# Minibinder substitutions against a Klebsiella trehalase family glycosidase

The target is a trehalase family glycosidase from Klebsiella.

Target sequence: PQHLATIRTTSIVPVDLNDMMLHLEKTLERASKASGDSSGATQYDALANARQQAIDKYLWNDKDGCYADYDLKSHKVRN

Starting 91-residue minibinder: MSKKEEIAEILNEEKAFLKRAAKFVKIEKPKEKDPHYKHYSKEFKKLFKELKKLLEKLFKIVSKFEDDFGEEVKPVIDEIEEEIDELDELA

The predicted pose of the binder on its target:
């Protein structure tokens, strides 16, 4: 069994994709506001805030998550 | 910053973001075939479908900027559409 590779894989993918989702939710809030859709802007702001809180909790509660995120960014460095 | 400048900034930021997202997907998608990545593949596909839904919603809003600001923003909107199509093909 390859426990280390399995743990690293699980931690890496959800964090990176959630960061991308957060970016889009923030952009959707800005774009909705610019287009005059204040109801949409409020909805995306709430989604972005909820996702930010989930990302913070995930990273804070998982030391291997921080290691996995660092490894993904470098691709060659393991701490 | 004027409304036009803010909208142009938003459009350019999203163009750069979509190129980074396409590169990320190209790197990560081959890992789906590795049996050690089984849980990774399920979560990746789930979150990627959600990402595409957000991109489609953004495209609808961005297309309204073309209606409001004419030819100044059209080239950037066209590039965003091409990048969304490319990202959709990768999935």
């Amino acid at each position: 069994p390859q426990h280390l590779a399995t743990i690293r894989t699980t931690s890496i993918v959800p964090v990176d994709l959630n960061d991308m989702m957060l970016h889009l939710e923030k952009t959707l809030e800005r774009a909705s506001k610019a287009s005059g859709d204040s109801s949409g802007a409020t909805q995306y702001d709430a989604l972005a805030n909820a996702r930010q809180q989930a990302i913070d909790k995930y990273l804070w509660n998982d030391k291997d998550g921080c290691y996995a995120d660092y490894d993904l960014k470098s691709h060659k460095v393991r701490n | 910053m004027s409304k036009k400048e803010e909208i142009a900034e938003i459009l350019n930021e999203e163009k750069a973001f979509l190129k980074r997202a396409a590169k990320f997907v190209k790197i990560e998608k081959p890992k789906e075939k590795d049996p050690h990545y089984k849980h990774y593949s399920k979560e990746f596909k789930k979150l990627f479908k959600e990402l595409k839904k957000l991109l489609e919603k953004l495209f609808k809003i961005v297309s309204k900027f073309e209606d409001d600001f004419g030819e100044e923003v059209k080239p950037v909107i066209d590039e965003i559409e091409e990048e969304i199509d490319e990202l959709d093909e990768l999935a």

All structures and outcomes here are computed predictions; no affinity has been measured.

## Candidate 1: I10D + E28Y + L55K

With I10D + E28Y + L55K in place, predicted binding falls. In the starting design, I10 on the binder's first helix rests against target R30 and A31, E28 grazes target V13, and L55 on the second helix meets target L24. The variant has no reliable pose. Putting charges at two hydrophobic contacts is a plausible cause, though the substitutions cannot be judged separately.

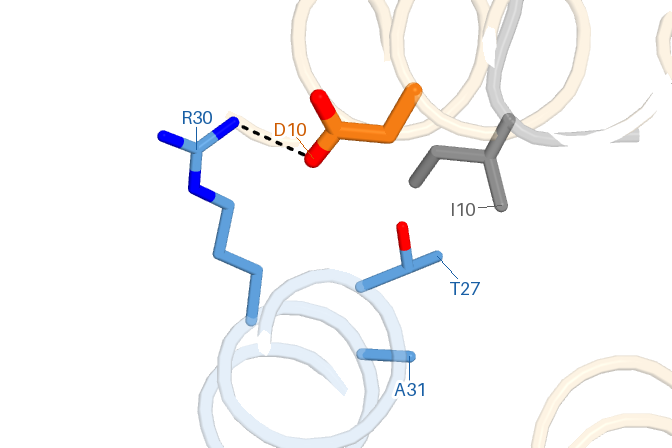
I10D beside target T27, R30 and A31, with the old side chain gray, the new one orange and target residues blue. Throughout, dashed lines are the polar contacts of just the one model drawn; some don't hold up in repeat predictions, and the text doesn't count them.

## Candidate 2: L47M

Predicted binding improves after L47M. On the binder's second helix, methionine keeps leucine's contacts with target P14 and L17, and its longer, flexible chain may fit them better. Elsewhere, binder E14 gains target H23, while binder Y40 loses target V13 and binder F65 loses target A31 and A34. This becomes the best design so far.

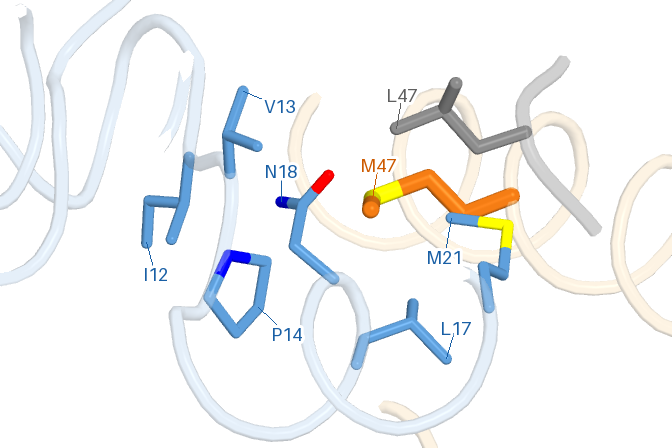
L47M near target P14, L17 and M21.

## Candidate 3: E9I + E13Y + L51N

The expected effect of E9I + E13Y + L51N on affinity is strongly detrimental. Binder position 9 has no lasting contact either way. At 13, tyrosine gives up the salt bridge to target R30 and leans on target H23. Binder L51 lightly touches target L17, M21 and L24, a greasy patch that probably suits polar asparagine poorly. The pose also shifts.

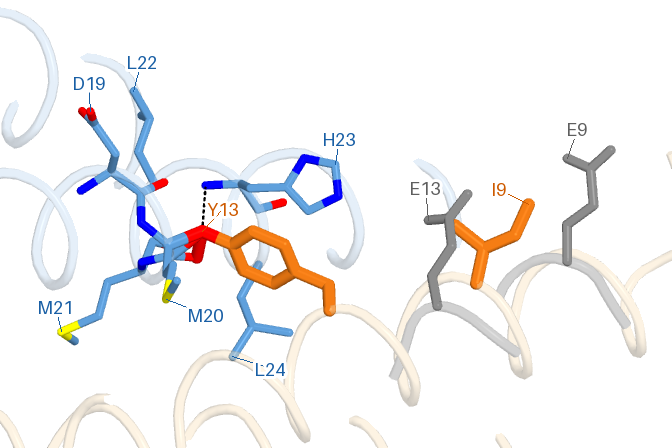
E13Y and E9I with target M20, H23 and L24, the old binder overlaid on the new pose.

## Candidate 4: F44M

F44M is predicted to make the binder much less potent at binding the target. F44, on the binder's second helix, lies against target P14, and with methionine there the model finds no dependable pose. Aromatic rings often sit well on proline, but this contact alone does not explain so large a drop.

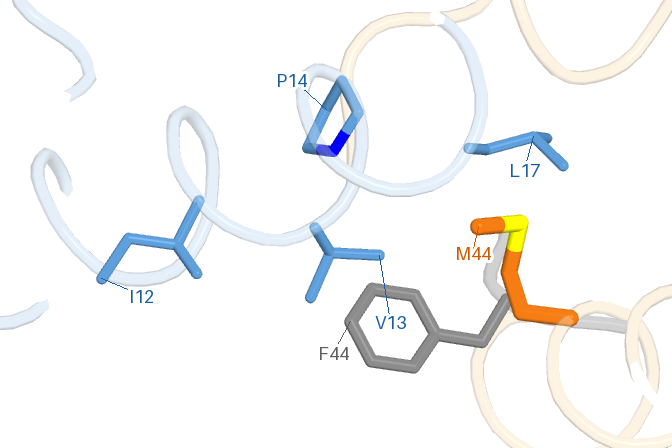
F44M beside target V13, P14 and L17.

## Candidate 5: F17M + F24Y + L54F

F17M + F24Y + L54F pushes predicted binding downward. Binder F17 spans target M20, H23 and L24, whereas methionine reaches only H23. Tyrosine at binder position 24 keeps target D16, L17 and M20. Phenylalanine at 54 keeps target M21, L24, E25 and L28 and adds target Y44. Thinner hydrophobic coverage at 17 may outweigh that addition and a new salt bridge from binder R20 to target D19.

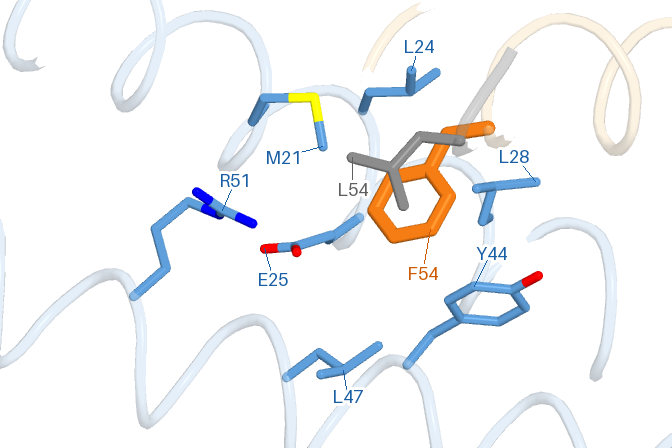
L54F among target M21, L24, E25, L28 and Y44.

## Candidate 6: E6S + F44M + E50K

Compared with the best design so far, E6S + F44M + E50K shows essentially no change in predicted affinity. Binder position 6 makes no regular contact, M44 keeps target P14, and K50 rests on target M21, which glutamate only brushed. The pose shifts, and binder E5 forms a salt bridge with target R30. The accompanying substitutions apparently offset F44M, so the cost of losing that ring depends on context. None of these is kept.

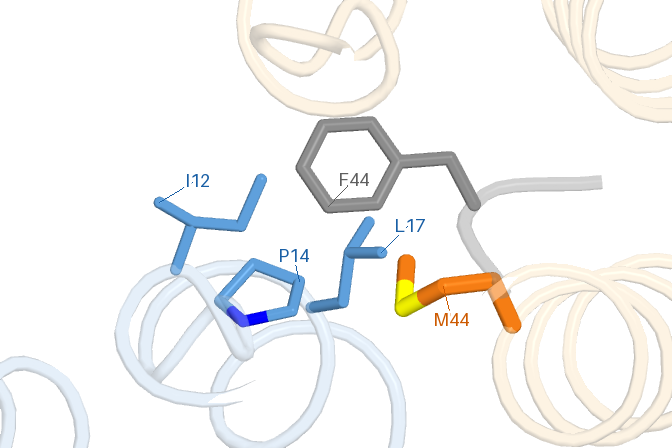
F44M near target I12, P14 and L17.

## Candidate 7: I10L + E13Q + F17Y

With I10L + E13Q + F17Y in place, predicted binding stays about level. On the binder's first helix, L10 keeps target R30 but loses A31, neutral Q13 cannot form the salt bridge to R30, and Y17 keeps target M20 and H23 but loses L24. Binder F65 regains target A31. The salt bridge seems dispensable in this combination, which is not carried forward.

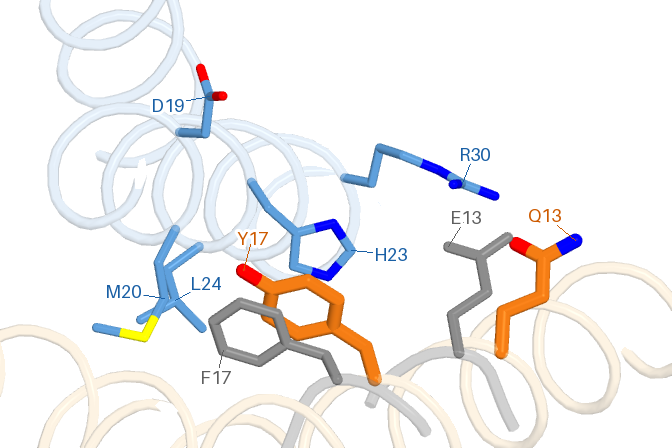
F17Y and E13Q with target M20, H23, L24 and R30.

## Candidate 8: E28Q

Predicted binding remains comparable after E28Q. Neither residue holds a contact with the target from this spot on the binder's first helix, which probably explains why removing the charge matters little. E28 stays.

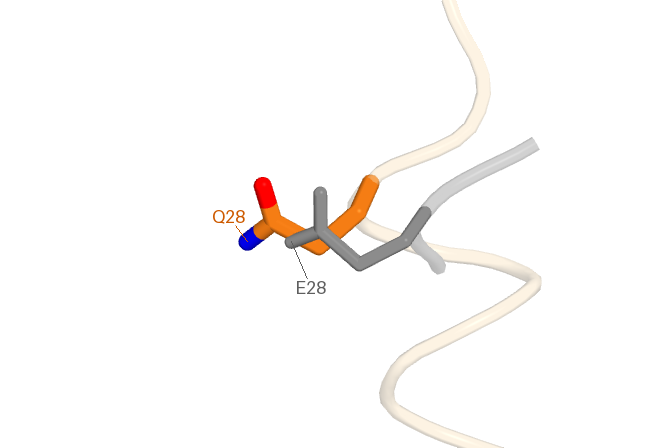
E28Q, with no target residue close enough to draw.

## Candidate 9: H36R

The computed effect of H36R on affinity is severely detrimental. H36 sits in a binder loop and only skims target T9, yet the arginine variant has no trustworthy pose. Such a faint contact leaves the size of the loss unexplained.

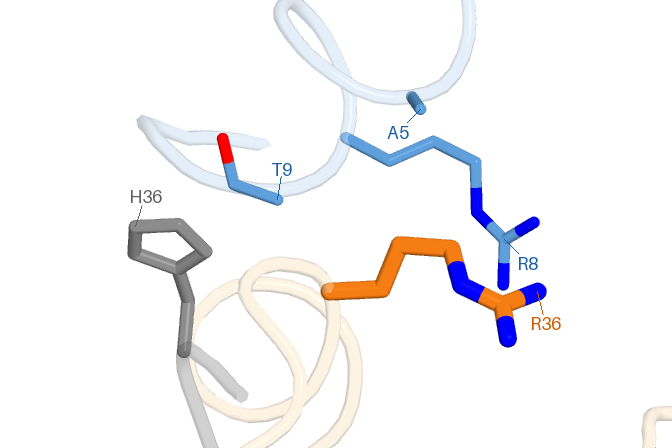
H36R overlaid on the earlier design's pose, near target A5, R8 and T9.

## Candidate 10: M47T + L54I + F65V

M47T + L54I + F65V is expected to leave the binder far less potent at binding the target. Along the binder's second helix, T47 trades target P14 for M21, I54 loses target L28, and V65 no longer reaches target S35. The pose shifts. All three new side chains branch close to the backbone, which may both shorten their reach and make the helix less stable.

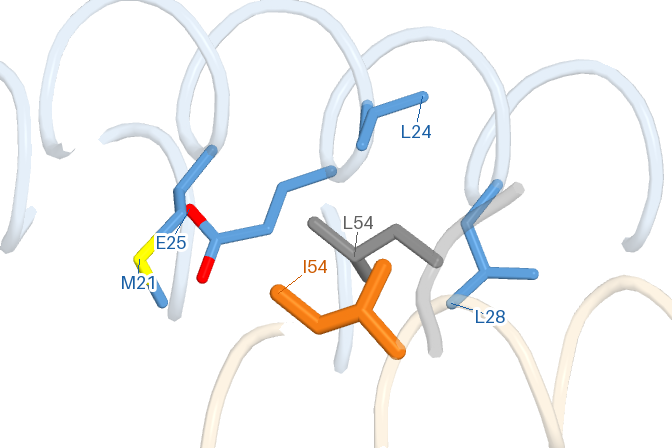
L54I beside target M21, L24, E25 and L28.

## Candidate 11: A21V + H36Q + F44Y

A21V + H36Q + F44Y drives predicted binding sharply downward. Beforehand, binder A21 and H36 lightly touch target M20 and T9, respectively, and binder F44 sits on target P14. Afterward, the model cannot place the binder with confidence. Extra bulk at 21 or a hydroxyl at 44 could interfere, and position 36 has already proved sensitive in the predictions.

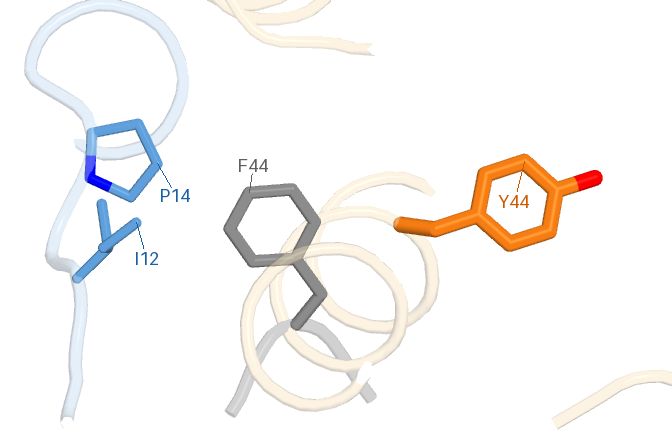
F44Y overlaid on the earlier design's pose, beside target I12 and P14.

## Candidate 12: E6D + E9D + L51E

Against the best design so far, E6D + E9D + L51E shows a large loss of predicted affinity. No reliable pose emerges. Binder E6 and E9 have no lasting target contacts, though aspartates could weaken their helix. The likelier problem is at binder position 51, where a charge replaces leucine next to hydrophobic target L17, M21 and L24.

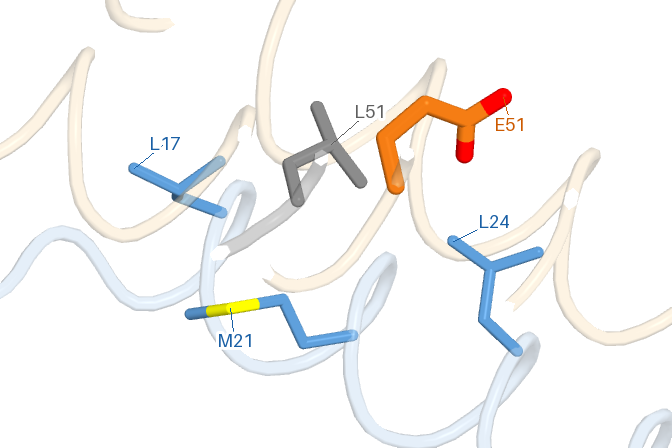
L51E overlaid on the earlier design's pose, facing target L17, M21 and L24.

## Candidate 13: E14F + L51A + K64E

With E14F + L51A + K64E in place, predicted binding falls steeply. The pose becomes uncertain. Binder E14 hydrogen-bonds to target H23 and T27, which a phenylalanine side chain cannot do, and alanine at 51 may leave a gap near target L17, M21 and L24. Either could contribute, while binder K64 has no regular contact to lose.

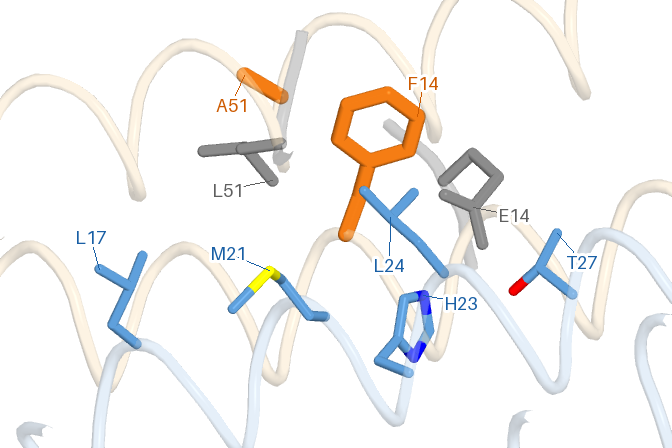
E14F and L51A overlaid on the earlier design's pose, with target L17, M21, H23, L24 and T27.

## Candidate 14: L54T

Predicted binding deteriorates greatly after L54T. Binder L54 nestles among target M21, L24, E25 and L28, whereas threonine retains only L24 and L28, and the pose shifts. This lone substitution suggests that a small, partly polar side chain cannot fill the space between these target residues.

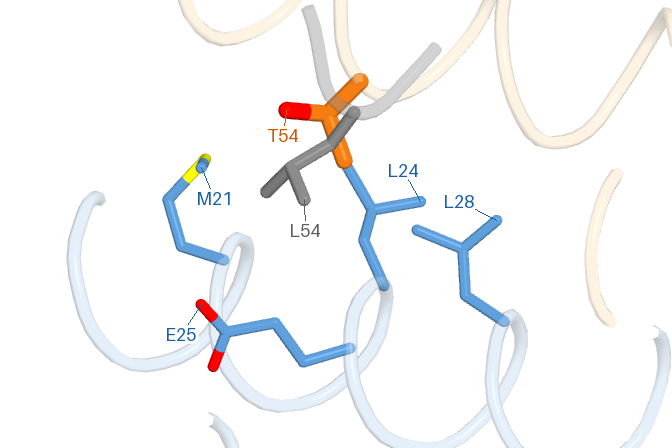
L54T among target M21, L24, E25 and L28.

## Candidate 15: E13D + K57Q + I61L

The expected effect of E13D + K57Q + I61L on affinity is beneficial. Binder D13 preserves the salt bridge to target R30. Q57 still lies against target L28 and adds a hydrogen bond to target Y44, while L61 extends its contacts from target A31 to L28 and S32. The additions on the second helix plausibly account for the gain, although no substitution is isolated. All three enter the new best design so far.

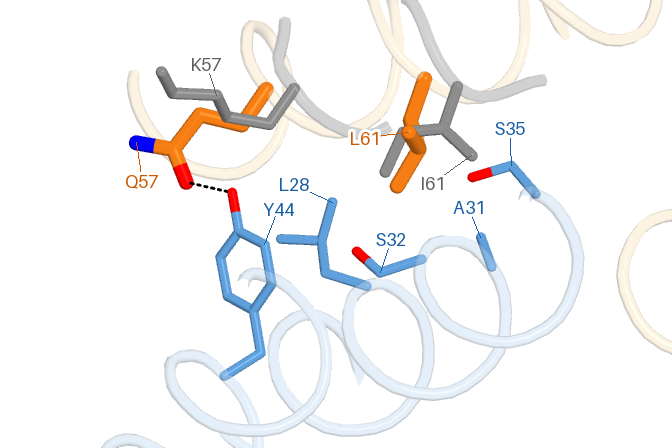
I61L and K57Q with target L28, A31, S32 and Y44.

## Candidate 16: E14D

E14D is predicted to make the binder much less potent at binding the target. Aspartate still hydrogen-bonds to target H23 and T27, and the binder's N-terminal end gains contacts with target A34 and S35, but binder D13 loses its salt bridge to target R30. The shorter side chain may force a less favorable helix position. Since candidate 7 tolerates losing that bridge, the contacts offer only a partial explanation.

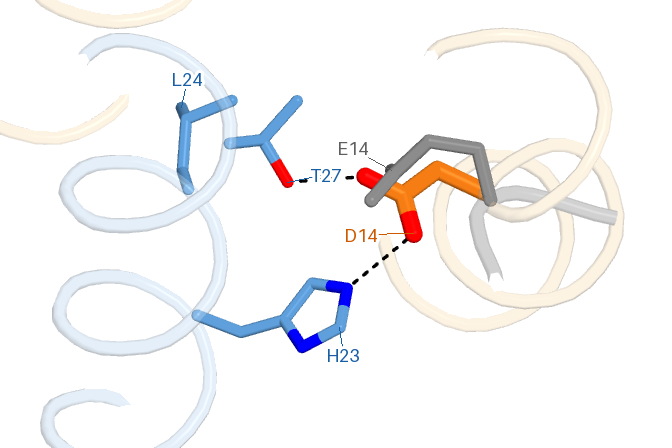
E14D beside target H23, L24 and T27.

## Candidate 17: D13G + E14D + Q57M

D13G + E14D + Q57M sends predicted binding far downward. Glycine removes the salt bridge to target R30 and may loosen the binder's first helix. D14 keeps its bonds to target H23 and T27, while M57 keeps target L28 but loses the hydrogen bond to target Y44. The pose shifts. E14D is already costly alone, so the other substitutions' share is unclear.

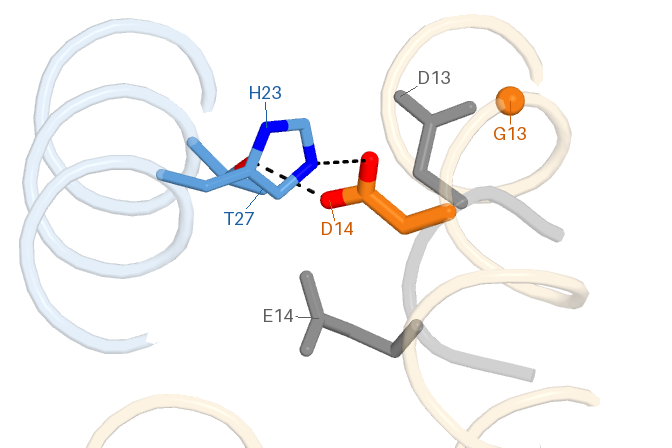
E14D and D13G with target H23 and T27, the old binder overlaid on the new pose.

## Candidate 18: K3Y + E14H + L54N

Relative to the best design so far, K3Y + E14H + L54N shows a major loss of predicted affinity. The binder adopts a different pose, in which none of the new residues holds a target contact. Gone are K3's light touch on target A34, E14's bonds to target H23 and T27, and L54's packing against target M21, L24 and E25. Disturbing an anchor on each helix probably undoes the original arrangement.

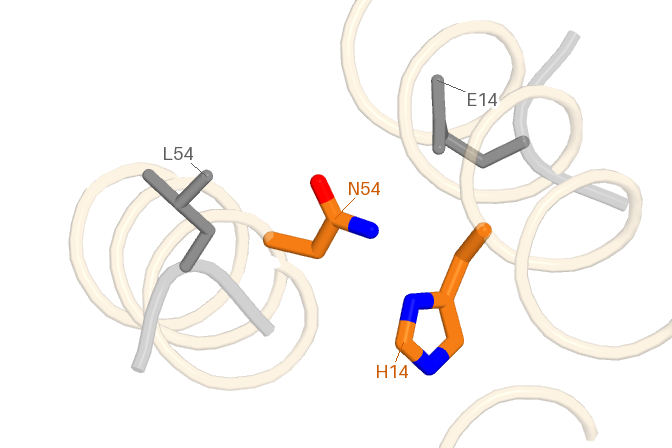
L54N and E14H with the old binder overlaid on the new pose and no target residue close enough to draw.

## Candidate 19: K26I + L58F + L61I

With K26I + L58F + L61I in place, predicted binding rises. Binder position 26 has no lasting target contact before or after. At 58, leucine meets only target L28, while the broader phenylalanine covers T27, L28 and A31. Position 61 returns to isoleucine and touches only target A31. Binder Q57 loses its hydrogen bond to target Y44, but binder K3, E6 and I7 gain target S35, A34 and A31, respectively. The ring at 58 is a plausible contributor, though it is never tested alone. All three substitutions are kept.

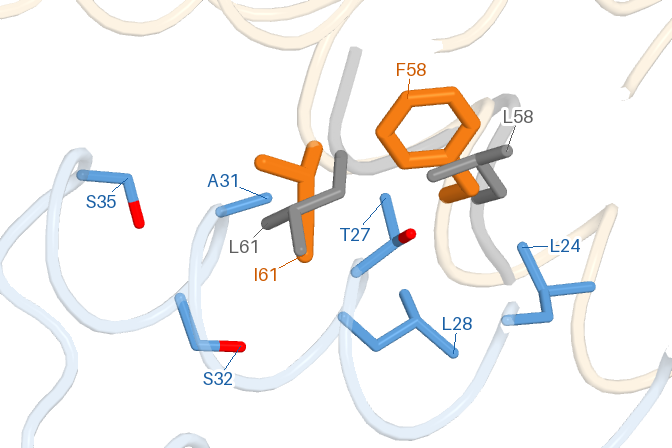
L61I and L58F with target T27, L28, A31 and S32.

## The final design and what the target favors

Candidate 19 is the best design overall, with a confidently modelled interface and much better predicted binding than the start. Its net substitutions are E13D + K26I + L47M + K57Q + L58F.

Final sequence: MSKKEEIAEILNDEKAFLKRAAKFVIIEKPKEKDPHYKHYSKEFKKMFKELKKLLEQFFKIVSKFEDDFGEEVKPVIDEIEEEIDELDELA

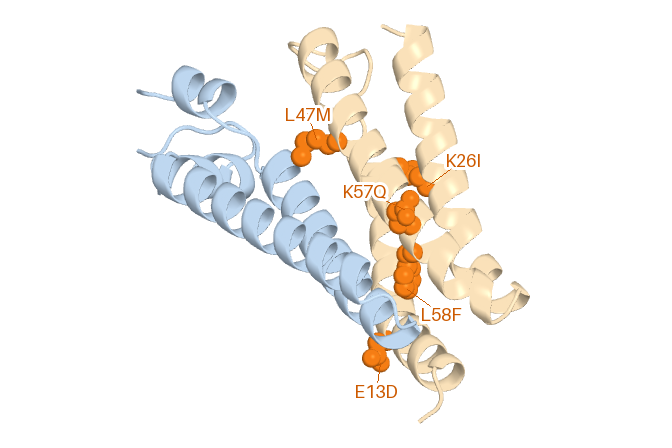
The final complex, with the target pale blue, the binder pale orange and side chains that differ from the start as orange spheres.

The predictions favor two binder helices covering a largely hydrophobic target strip that runs from V13 and P14 through L17, M20, M21, L24 and L28 to A31. On the first helix, binder I10 covers target R30 and A31, while aromatic F17 and F24 flank target M20. On the second, the preferred residues are flexible methionine at 47 and leucine at 51 and 54, all meeting target M21. Phenylalanine at 58, over target T27, L28 and A31, belongs to the best combination.

Among the binder's polar residues, the predictions most clearly favor glutamate at 14, bonding to target H23 and T27; even aspartate fares poorly there. An acid at 13 pairs with target R30, though this seems less critical.

The predictions argue against small or polar side chains at binder position 54 and, on the evidence of combined substitutions, at 51, as well as charges at 10 and 55. They also favor keeping binder H36 and F44, whose modest contacts understate how much predicted binding can drop when either is replaced.